# A minibinder at the loop and helix of an Imm26 immunity protein

A glycine marked the center of this site, at the point where an aromatic loop ran into a helix and left a stretch of backbone open to hydrogen bonding. The target was an Imm26 family immunity protein from Bacillota, possibly a single domain of it, and the binder was a helical miniprotein of 65 residues. All structures and outcomes described here came from computation, and none was measured.

Target sequence: MPKRIKYNIGDVFAMDLGNNIKGYGRILKIHEPTIFIELYKIDPKSEQTLATLADTESILSIWCSKNGITKGTWSIIGNIPVNDEFKLPDFWKMDAFNPNRIILVKGEHAFEVTERENSYEVPKEKIKDAQPYGIFGEEAVIIRYKFETKKQGLV

Starting binder: MSEKIEEIFEIIYDLEQILIGGDVKEFKDVVKRLIKKLKKLLKEAGIKPSKSIKKLIKVLESKIN

Computed backbone of the complex, before any changes:
């Protein structure tokens, strides 16, 4: 078996976004074989440290494959402890084949095939504070991170 | 075998999220590579793609023209 890189809640990691730009994230929750991560607002002109990241807001929080961590593609650079009172955000779900239909999924039900009582159709305006639903593969994490960074005018 | 299955799911996760959240044309080279790899892995594993996987591939291929 290939050697797996060990990881813990609160681990901070760096990602190569291309064009000499680094991204950063932190593991907030583990549900094997997936992890819930936050991705930090990018400063494209500077490399971040644990100290600077501790004061940086995140722009995206998603469930993803652990493979970026365990394969070593994303480098663990330290740990910032996660508050014991951390709660998952709500998630928005869009039907890939009917993008006008948007479903809000309540926080802790990301892995349960949704019961109707924990998800409901909403207007697009109501998902302002919700995060993308579903599991992201390693490449999709990078793509969405770059998209959200561009959308916010940060690069 | 289980590594292949995990890799197949990883690719499906990627393709689904690219379709939902991003401009497929902006990432068409990634999408083409992932579809090719998915088809190869499914064939090597002897797995017939489900209707939803076939539809996912079809929609993505139409968007990258």
């Amino acid at each position: 078996m290939p050697k797996r890189i060990k990881y813990n809640i609160g681990d901070v990691f760096a990602m190569d976004l291309g064009n000499n730009i680094k991204g950063y994230g932190r593991i907030l929750k583990i549900h094997e074989p997936t992890i819930f991560i936050e991705l930090y607002k990018i400063d494209p002109k500077s490399e971040q440290t644990l100290a600077t990241l501790a004061d940086t807001e995140s722009i995206l929080s998603i469930w993803c494959s652990k493979n970026g961590i365990t394969k070593g593609t994303w480098s663990i650079i330290g740990n910032i402890p996660v508050n014991d009172e951390f709660k998952l955000p709500d998630f928005w779900k869009m039907d890939a084949f009917n993008p006008n239909r948007i479903i809000l999924v309540k926080g802790e039900h990301a892995f349960e095939v949704t019961e109707r009582e924990n998800s409901y159709e909403v207007p697009k305006e109501k998902i302002k504070d919700a995060q993308p639903y579903g599991i992201f593969g390693e490449e999709a994490v990078i793509i969405r991170y770059k998209f959200e960074t561009k959308k916010q005018g940060l690069v | 075998m289980s590594e292949k299955i995990e890799e197949i799911f990883e690719i499906i996760y990627d393709l689904e999220q690219i379709l939902i959240g991003g401009d497929v044309k902006e990432f068409k080279d990634v999408v083409k590579r992932l579809i090719k790899k998915l088809k190869k892995l499914l064939k090597e594993a002897g797995i017939k793609p489900s209707k939803s996987i076939k539809k996912l591939i079809k929609v993505l291929e139409s968007k990258i023209n």

The glycine was the target's Gly137, and the helix after it began with Glu138, Glu139 and Ala140. The binder laid its first helix across this junction, with its second helix alongside. Each variant was made from the current lead, the best design up to that point, and compared with it.

## The start of the target helix

The first change was Glu10Asp. The binder's Glu10 had hydrogen-bonded to the target's Ser65, Asn67 and Glu138 backbone, and rested against Gly137, close to the like charge of Glu138. The shortening was predicted to be advantageous, and this variant became the current lead.

Asp10 kept the bonds to Ser65 and the backbone, but now only packed against Asn67. Elsewhere, the binder's Glu6 gained a salt bridge to the target's Lys66, while its Leu19, Ile20 and Lys55 let go of Ala96, Trp92 and Phe97, respectively. The shorter carboxylate probably allowed the helix to settle a little differently.

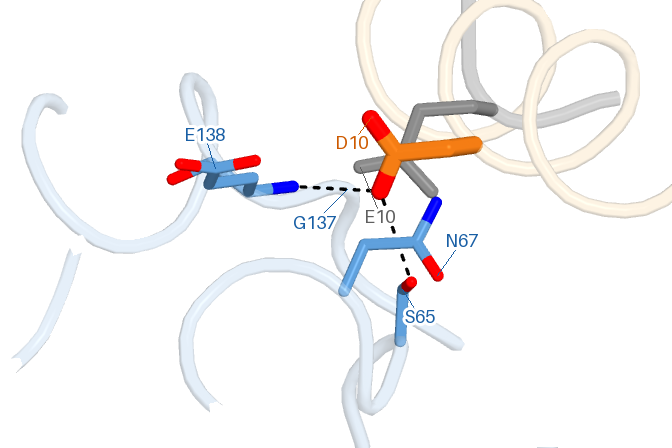
Glu10Asp beside the target's Ser65, Asn67, Gly137 and Glu138, with the old side chain in gray, the new one in orange and target residues in blue. Here and below, any dashes link polar atoms that lie close in one sampled model; the description keeps to bonds found in a majority of the models.

Arg33Tyr replaced an arginine on the binder's second helix that formed a salt bridge with the target's Glu139. It was computed to be strongly unfavorable, and the binder could no longer be placed with confidence. Tyrosine can donate a hydrogen bond but has no positive charge, which was probably what this acidic patch required.

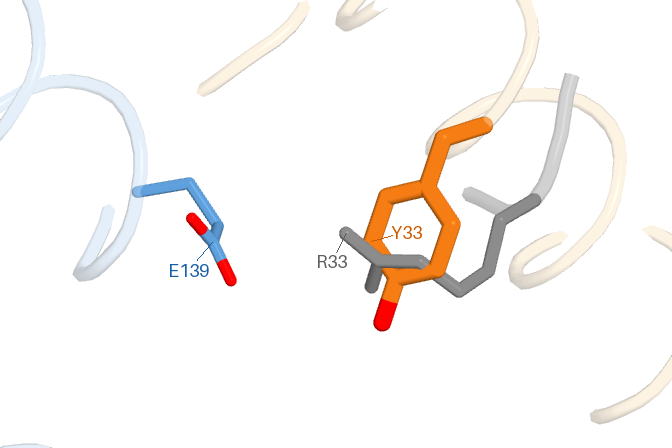
Arg33Tyr and the target's Glu139.

Arg33His put an imidazole in place of the same partner for Glu139. This variant also scored far below the current lead, with no reliable binding mode. Histidine is shorter than arginine and mostly neutral at physiological pH, so it presumably could not sustain the salt bridge.

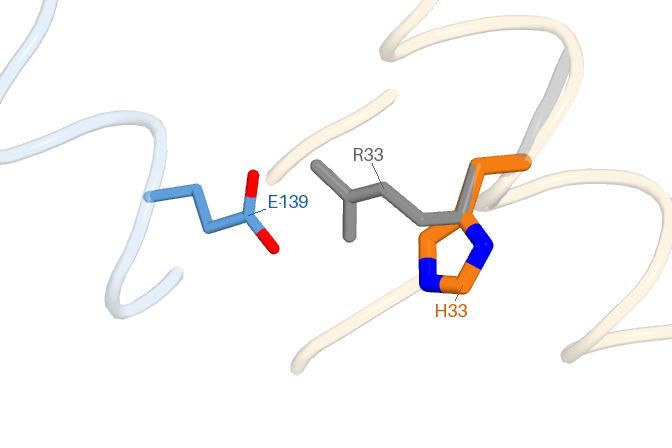
Arg33His near the target's Glu139, overlaid on the earlier design's pose.

Next came Glu6Arg + Asp14Glu + Phe27Tyr. The binder's Glu6 had paired with the target's Arg4 and Lys66, Asp14 had hydrogen-bonded to the backbone from Gly137 through Ala140, and Phe27 had rested on Ile143. The combination was predicted to destabilize the complex severely, leaving no trustworthy arrangement.

Any of the three could have been responsible. Arginine would face positive charges, and tyrosine would add a hydroxyl to a nonpolar contact. Asp14 looked like a cap for the target helix, accepting hydrogen bonds from the free amides of its first turn, and an extra methylene could spoil that geometry.

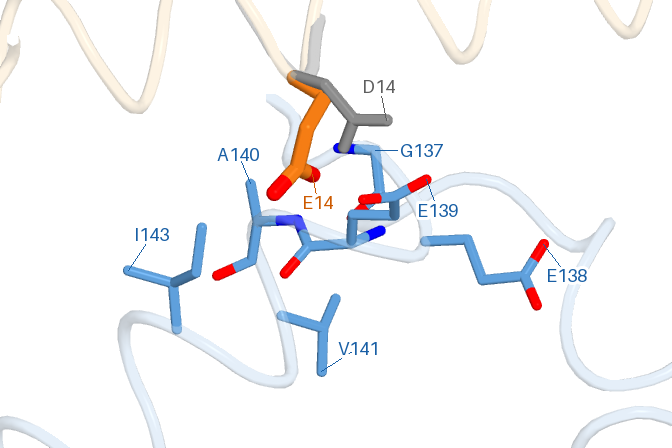
Asp14Glu with the target's Gly137 through Val141 and Ile143, overlaid on the earlier design's pose.

Leu34Met altered a binder residue that only grazed the target's Glu139. Conservative as it looked, the change was predicted to be highly damaging, and the binder's position became uncertain. So faint a contact did not explain the result, although the leucine may have helped to hold the binder's own helices together.

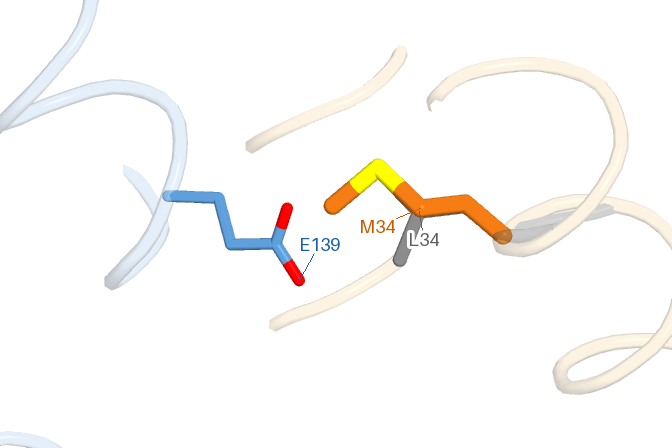
Leu34Met near the target's Glu139, overlaid on the earlier design's pose.

## Along the binder's first helix

Gly21Leu added a side chain where the binder had made no consistent contact with the target. It was computed to be favorable and was carried forward in the current lead, along with Asp10.

Leu21 packed against the target's Arg144 and Phe147, farther along the helix. The binder's Asp14 also gained contact with Ala140, though Glu6 lost its salt bridge to Lys66 and Asp10 stopped packing on Asn67. The benefit plausibly came from covering an aromatic ring and the aliphatic stem of an arginine. Leucine also favors a helix more than glycine does.

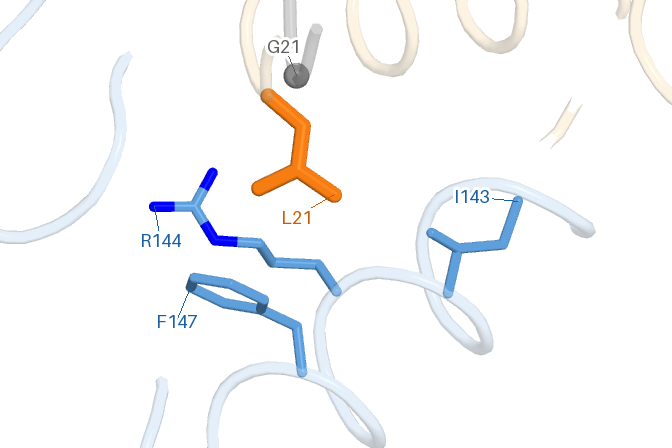
Gly21Leu with the target's Ile143, Arg144 and Phe147.

Asp10Tyr exchanged the small carboxylate that lay on the target's Gly137, bonded to Ser65 and the Glu138 backbone, for an aromatic ring. The variant scored far below the current lead and had no dependable docking position. The ring was probably too bulky for this spot and unable to reproduce the hydrogen bonds.

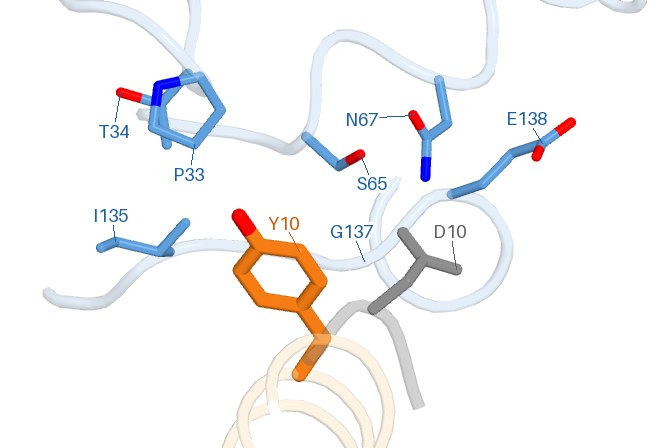
Asp10Tyr among the target's Pro33, Thr34, Ser65, Asn67, Ile135, Gly137 and Glu138.

Asp10Glu + Tyr13Phe + Leu21Ser reached across much of the same helix. The binder's Asp10 had held the target's Ser65 and Glu138 backbone, Tyr13 had lain against Ile135 and Phe136, and Leu21 against Arg144 and Phe147. Together the changes were predicted to be very damaging, and no convincing complex emerged. They reversed the earlier shortening, removed a hydroxyl and gave up most of the new nonpolar surface, but their separate costs could not be told apart.

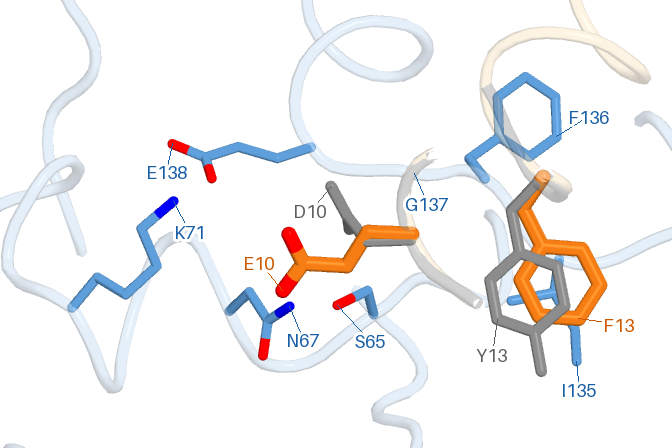
Asp10Glu + Tyr13Phe near the target's Ser65, Asn67, Lys71 and Ile135 through Glu138, overlaid on the earlier design's pose.

## The acidic patch and its neighbors

Asp14His + Arg33Glu + Leu34Asp changed the binder residues around the target's Glu139. Asp14 had bonded to the backbone there, Arg33 had supplied the countercharge, and Leu34 had brushed against it. The set was computed to be strongly unfavorable, with the binding mode unresolved. Losing the apparent helix cap and placing new acids near a glutamate were both plausible causes, though this variant isolated neither.

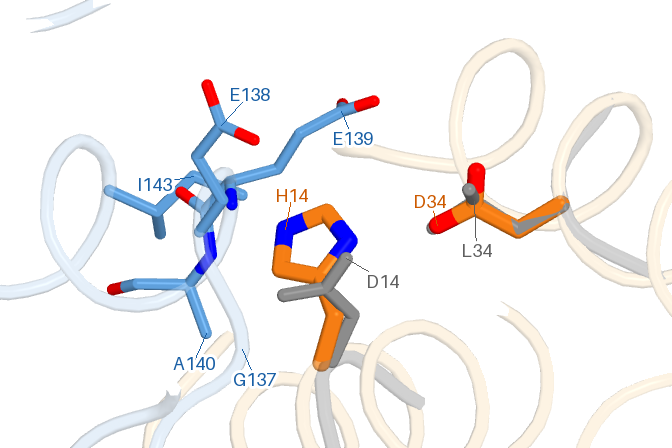
Asp14His + Leu34Asp near the target's Gly137 through Ala140 and Ile143, overlaid on the earlier design's pose.

In Glu3Asp + Asp10Tyr + Gln17Met, the binder's Glu3 had formed a salt bridge with the target's Arg4, and Asp10 had made its bonds beside Gly137. Gln17 had hydrogen-bonded to the backbone of Tyr133 and Ile135 while packing on Phe136 and Ala140. This variant was predicted to destabilize the complex greatly and could not be docked reliably. Asp10Tyr had done as much alone, so little could be learned about the other two changes.

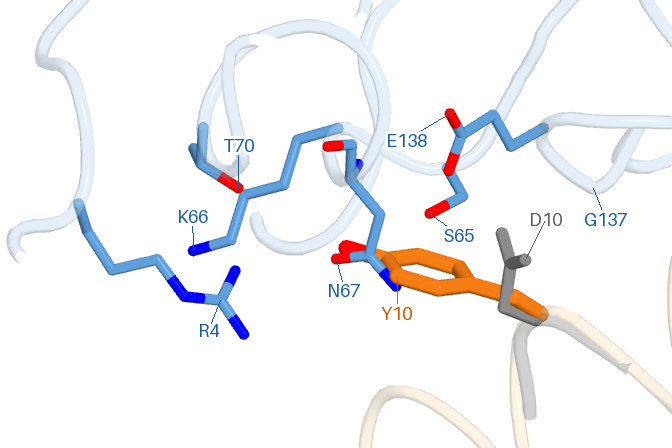
Asp10Tyr with the target's Arg4, Ser65, Lys66, Asn67, Thr70, Gly137 and Glu138, overlaid on the earlier design's pose.

Asp10Lys reversed the charge of a binder residue that bonded to the target's Ser65 and Glu138 backbone but sat near the acidic Glu138 side chain. It scored far below the current lead, and its placement was uncertain. Lysine cannot accept a hydrogen bond from a backbone amide, and that ability apparently mattered more than relieving the repulsion.

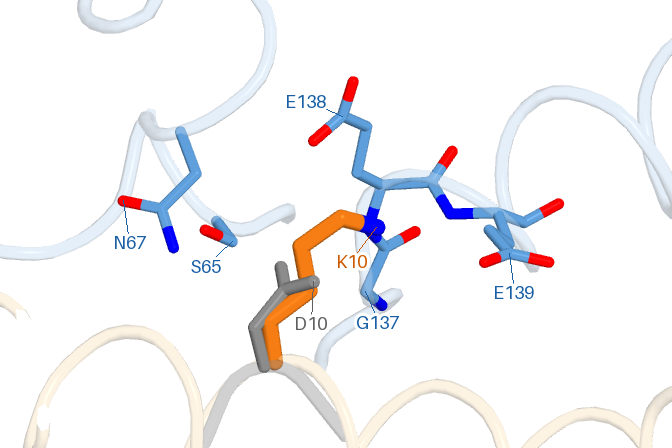
Asp10Lys near the target's Ser65, Asn67, Gly137, Glu138 and Glu139, overlaid on the earlier design's pose.

## The rim and the aromatic loop

Glu3Gln removed the charge from the binder's partner for the target's Arg4. The change was predicted to be tolerated, scoring about level with the current lead, and was not adopted. Gln3 made only glancing contact with Arg4. The salt bridge had evidently contributed little, as is common for ion pairs at a solvent-exposed rim.

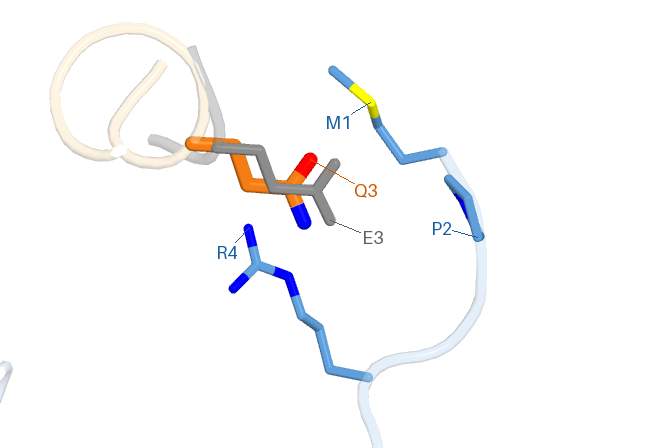
Glu3Gln beside the target's Met1, Pro2 and Arg4.

Gln17Asn shortened the binder amide that reached over the target's Phe136 and Ala140 to the backbone of Tyr133 and Ile135. The prediction was that this would be severely damaging, and no credible pose remained. The functional group was unchanged, so reach was the likely problem: backbone partners have little freedom to move toward a shorter side chain.

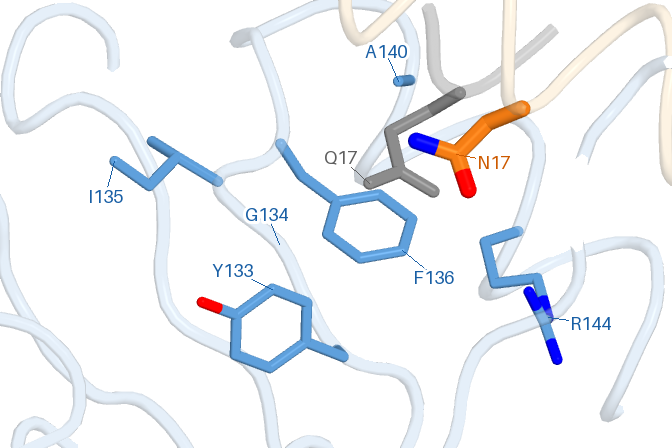
Gln17Asn with the target's Tyr133 through Phe136, Ala140 and Arg144.

Leu21Ile swapped the binder residue lying on the target's Arg144 and Phe147 for its isomer. It was computed to be unfavorable, and leucine stayed. Ile21 touched the same residues, so the contacts alone did not account for the difference. Branching at the beta carbon may have fitted the surface, or the binder's helix, less well.

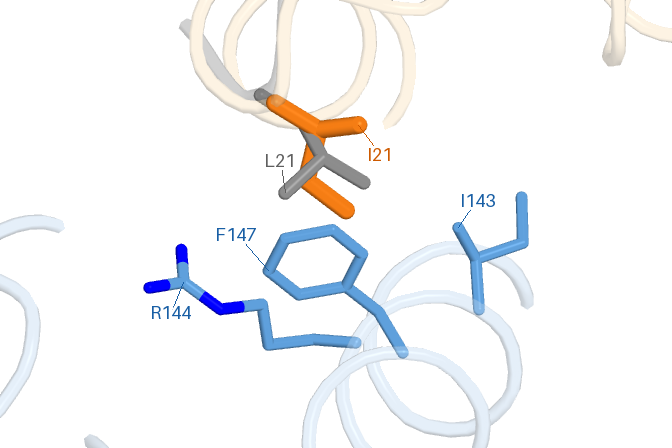
Leu21Ile against the target's Ile143, Arg144 and Phe147.

## The strand and the adjoining turn

Asp10Gln offered a longer, neutral side chain in place of the binder carboxylate bonded to the target's Ser65 and Glu138 backbone. This variant scored far below the current lead and yielded no well-defined complex. Length alone was an incomplete explanation, since glutamate had docked in the starting design. An amide is also a weaker acceptor than a carboxylate, which probably added to the cost.

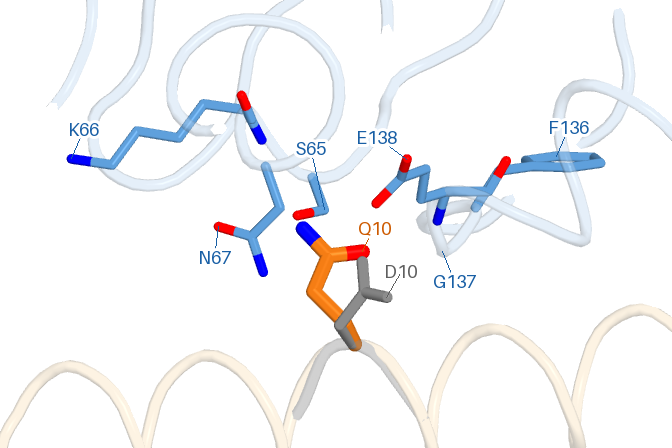
Asp10Gln near the target's Ser65 through Asn67 and Phe136 through Glu138, overlaid on the earlier design's pose.

Glu3Gln + Glu6Trp + Glu7Asp remodeled the beginning of the binder's first helix. Glu3 and Glu6 had both formed salt bridges with the target's Arg4, while Glu7 had scarcely reached Asn67. The combination was predicted to stabilize the complex, and it became the current lead.

Trp6 packed on the target's Pro33, Thr34 and Ser65 and hydrogen-bonded to Ser65. Gln3 rested on Arg4, and Gln3, Asp7 and Asp10 each hydrogen-bonded to Asn67, while the binder's Tyr13 lost contact with Phe136. Trading exposed ion pairs for ring packing and a polar network was a plausible source of the gain. Glu3Gln had been neutral alone, which pointed toward the other changes or their cooperation, without singling out the tryptophan.

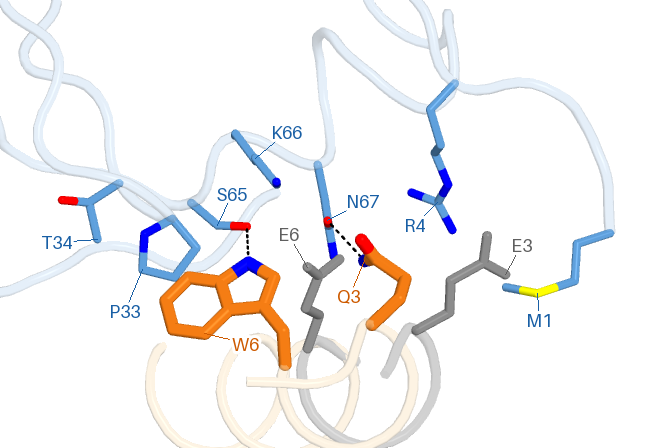
Glu6Trp + Glu3Gln with the target's Met1, Arg4, Pro33, Thr34, Ser65, Lys66 and Asn67.

Asp10Glu restored the original residue in this new setting, where the binder's Asp10 bonded to the target's Ser65, Asn67 and Glu138 backbone and packed on Asn67 and Gly137. The reversion was computed to be strongly unfavorable, and the binder lost its well-defined position. Glutamate had been accommodated at the start, so the changes accumulated since then had probably left less room for its extra length.

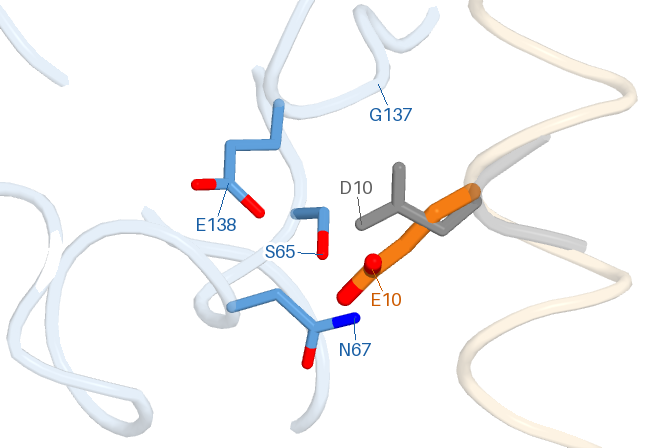
Asp10Glu near the target's Ser65, Asn67, Gly137 and Glu138, overlaid on the earlier design's pose.

## The interface as a whole

The best design carried Glu3Gln + Glu6Trp + Glu7Asp + Glu10Asp + Gly21Leu. It scored far above the starting binder, and its interface was predicted with confidence.

Final binder: MSQKIWDIFDIIYDLEQILILGDVKEFKDVVKRLIKKLKKLLKEAGIKPSKSIKKLIKVLESKIN

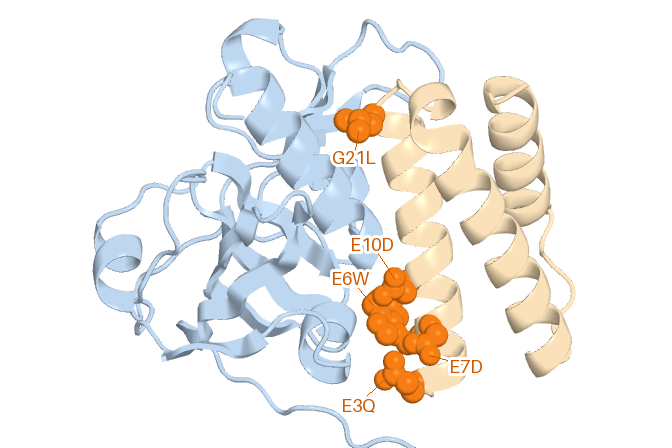
The final complex, with the target in pale blue, the binder in pale orange and side chains that differ from the start as orange spheres.

The predictions favored a precise polar core around the target's Gly137: a short carboxylate at binder position 10 for Ser65, Asn67 and the Glu138 backbone, a full-length glutamine at 17 for the loop backbone, and arginine at 33 for Glu139. Asp14 appeared to cap the target helix, although it was never changed alone.

Around that core they favored nonpolar cover, with leucine at binder position 21 on the target's Arg144 and Phe147, and the retained Tyr13 on Ile135 and Ile18 and Phe27 on Ile143. At the other end, they preferred Gln3, Trp6 and Asp7 as a group, spanning the target's Pro33, Ser65 and Asn67, over salt bridges to Arg4.

What the predictions disfavored was a longer, bulkier or positive residue at binder position 10, a shorter amide at 17, loss of the positive charge at 33, isoleucine at 21 and, for less evident reasons, methionine at 34.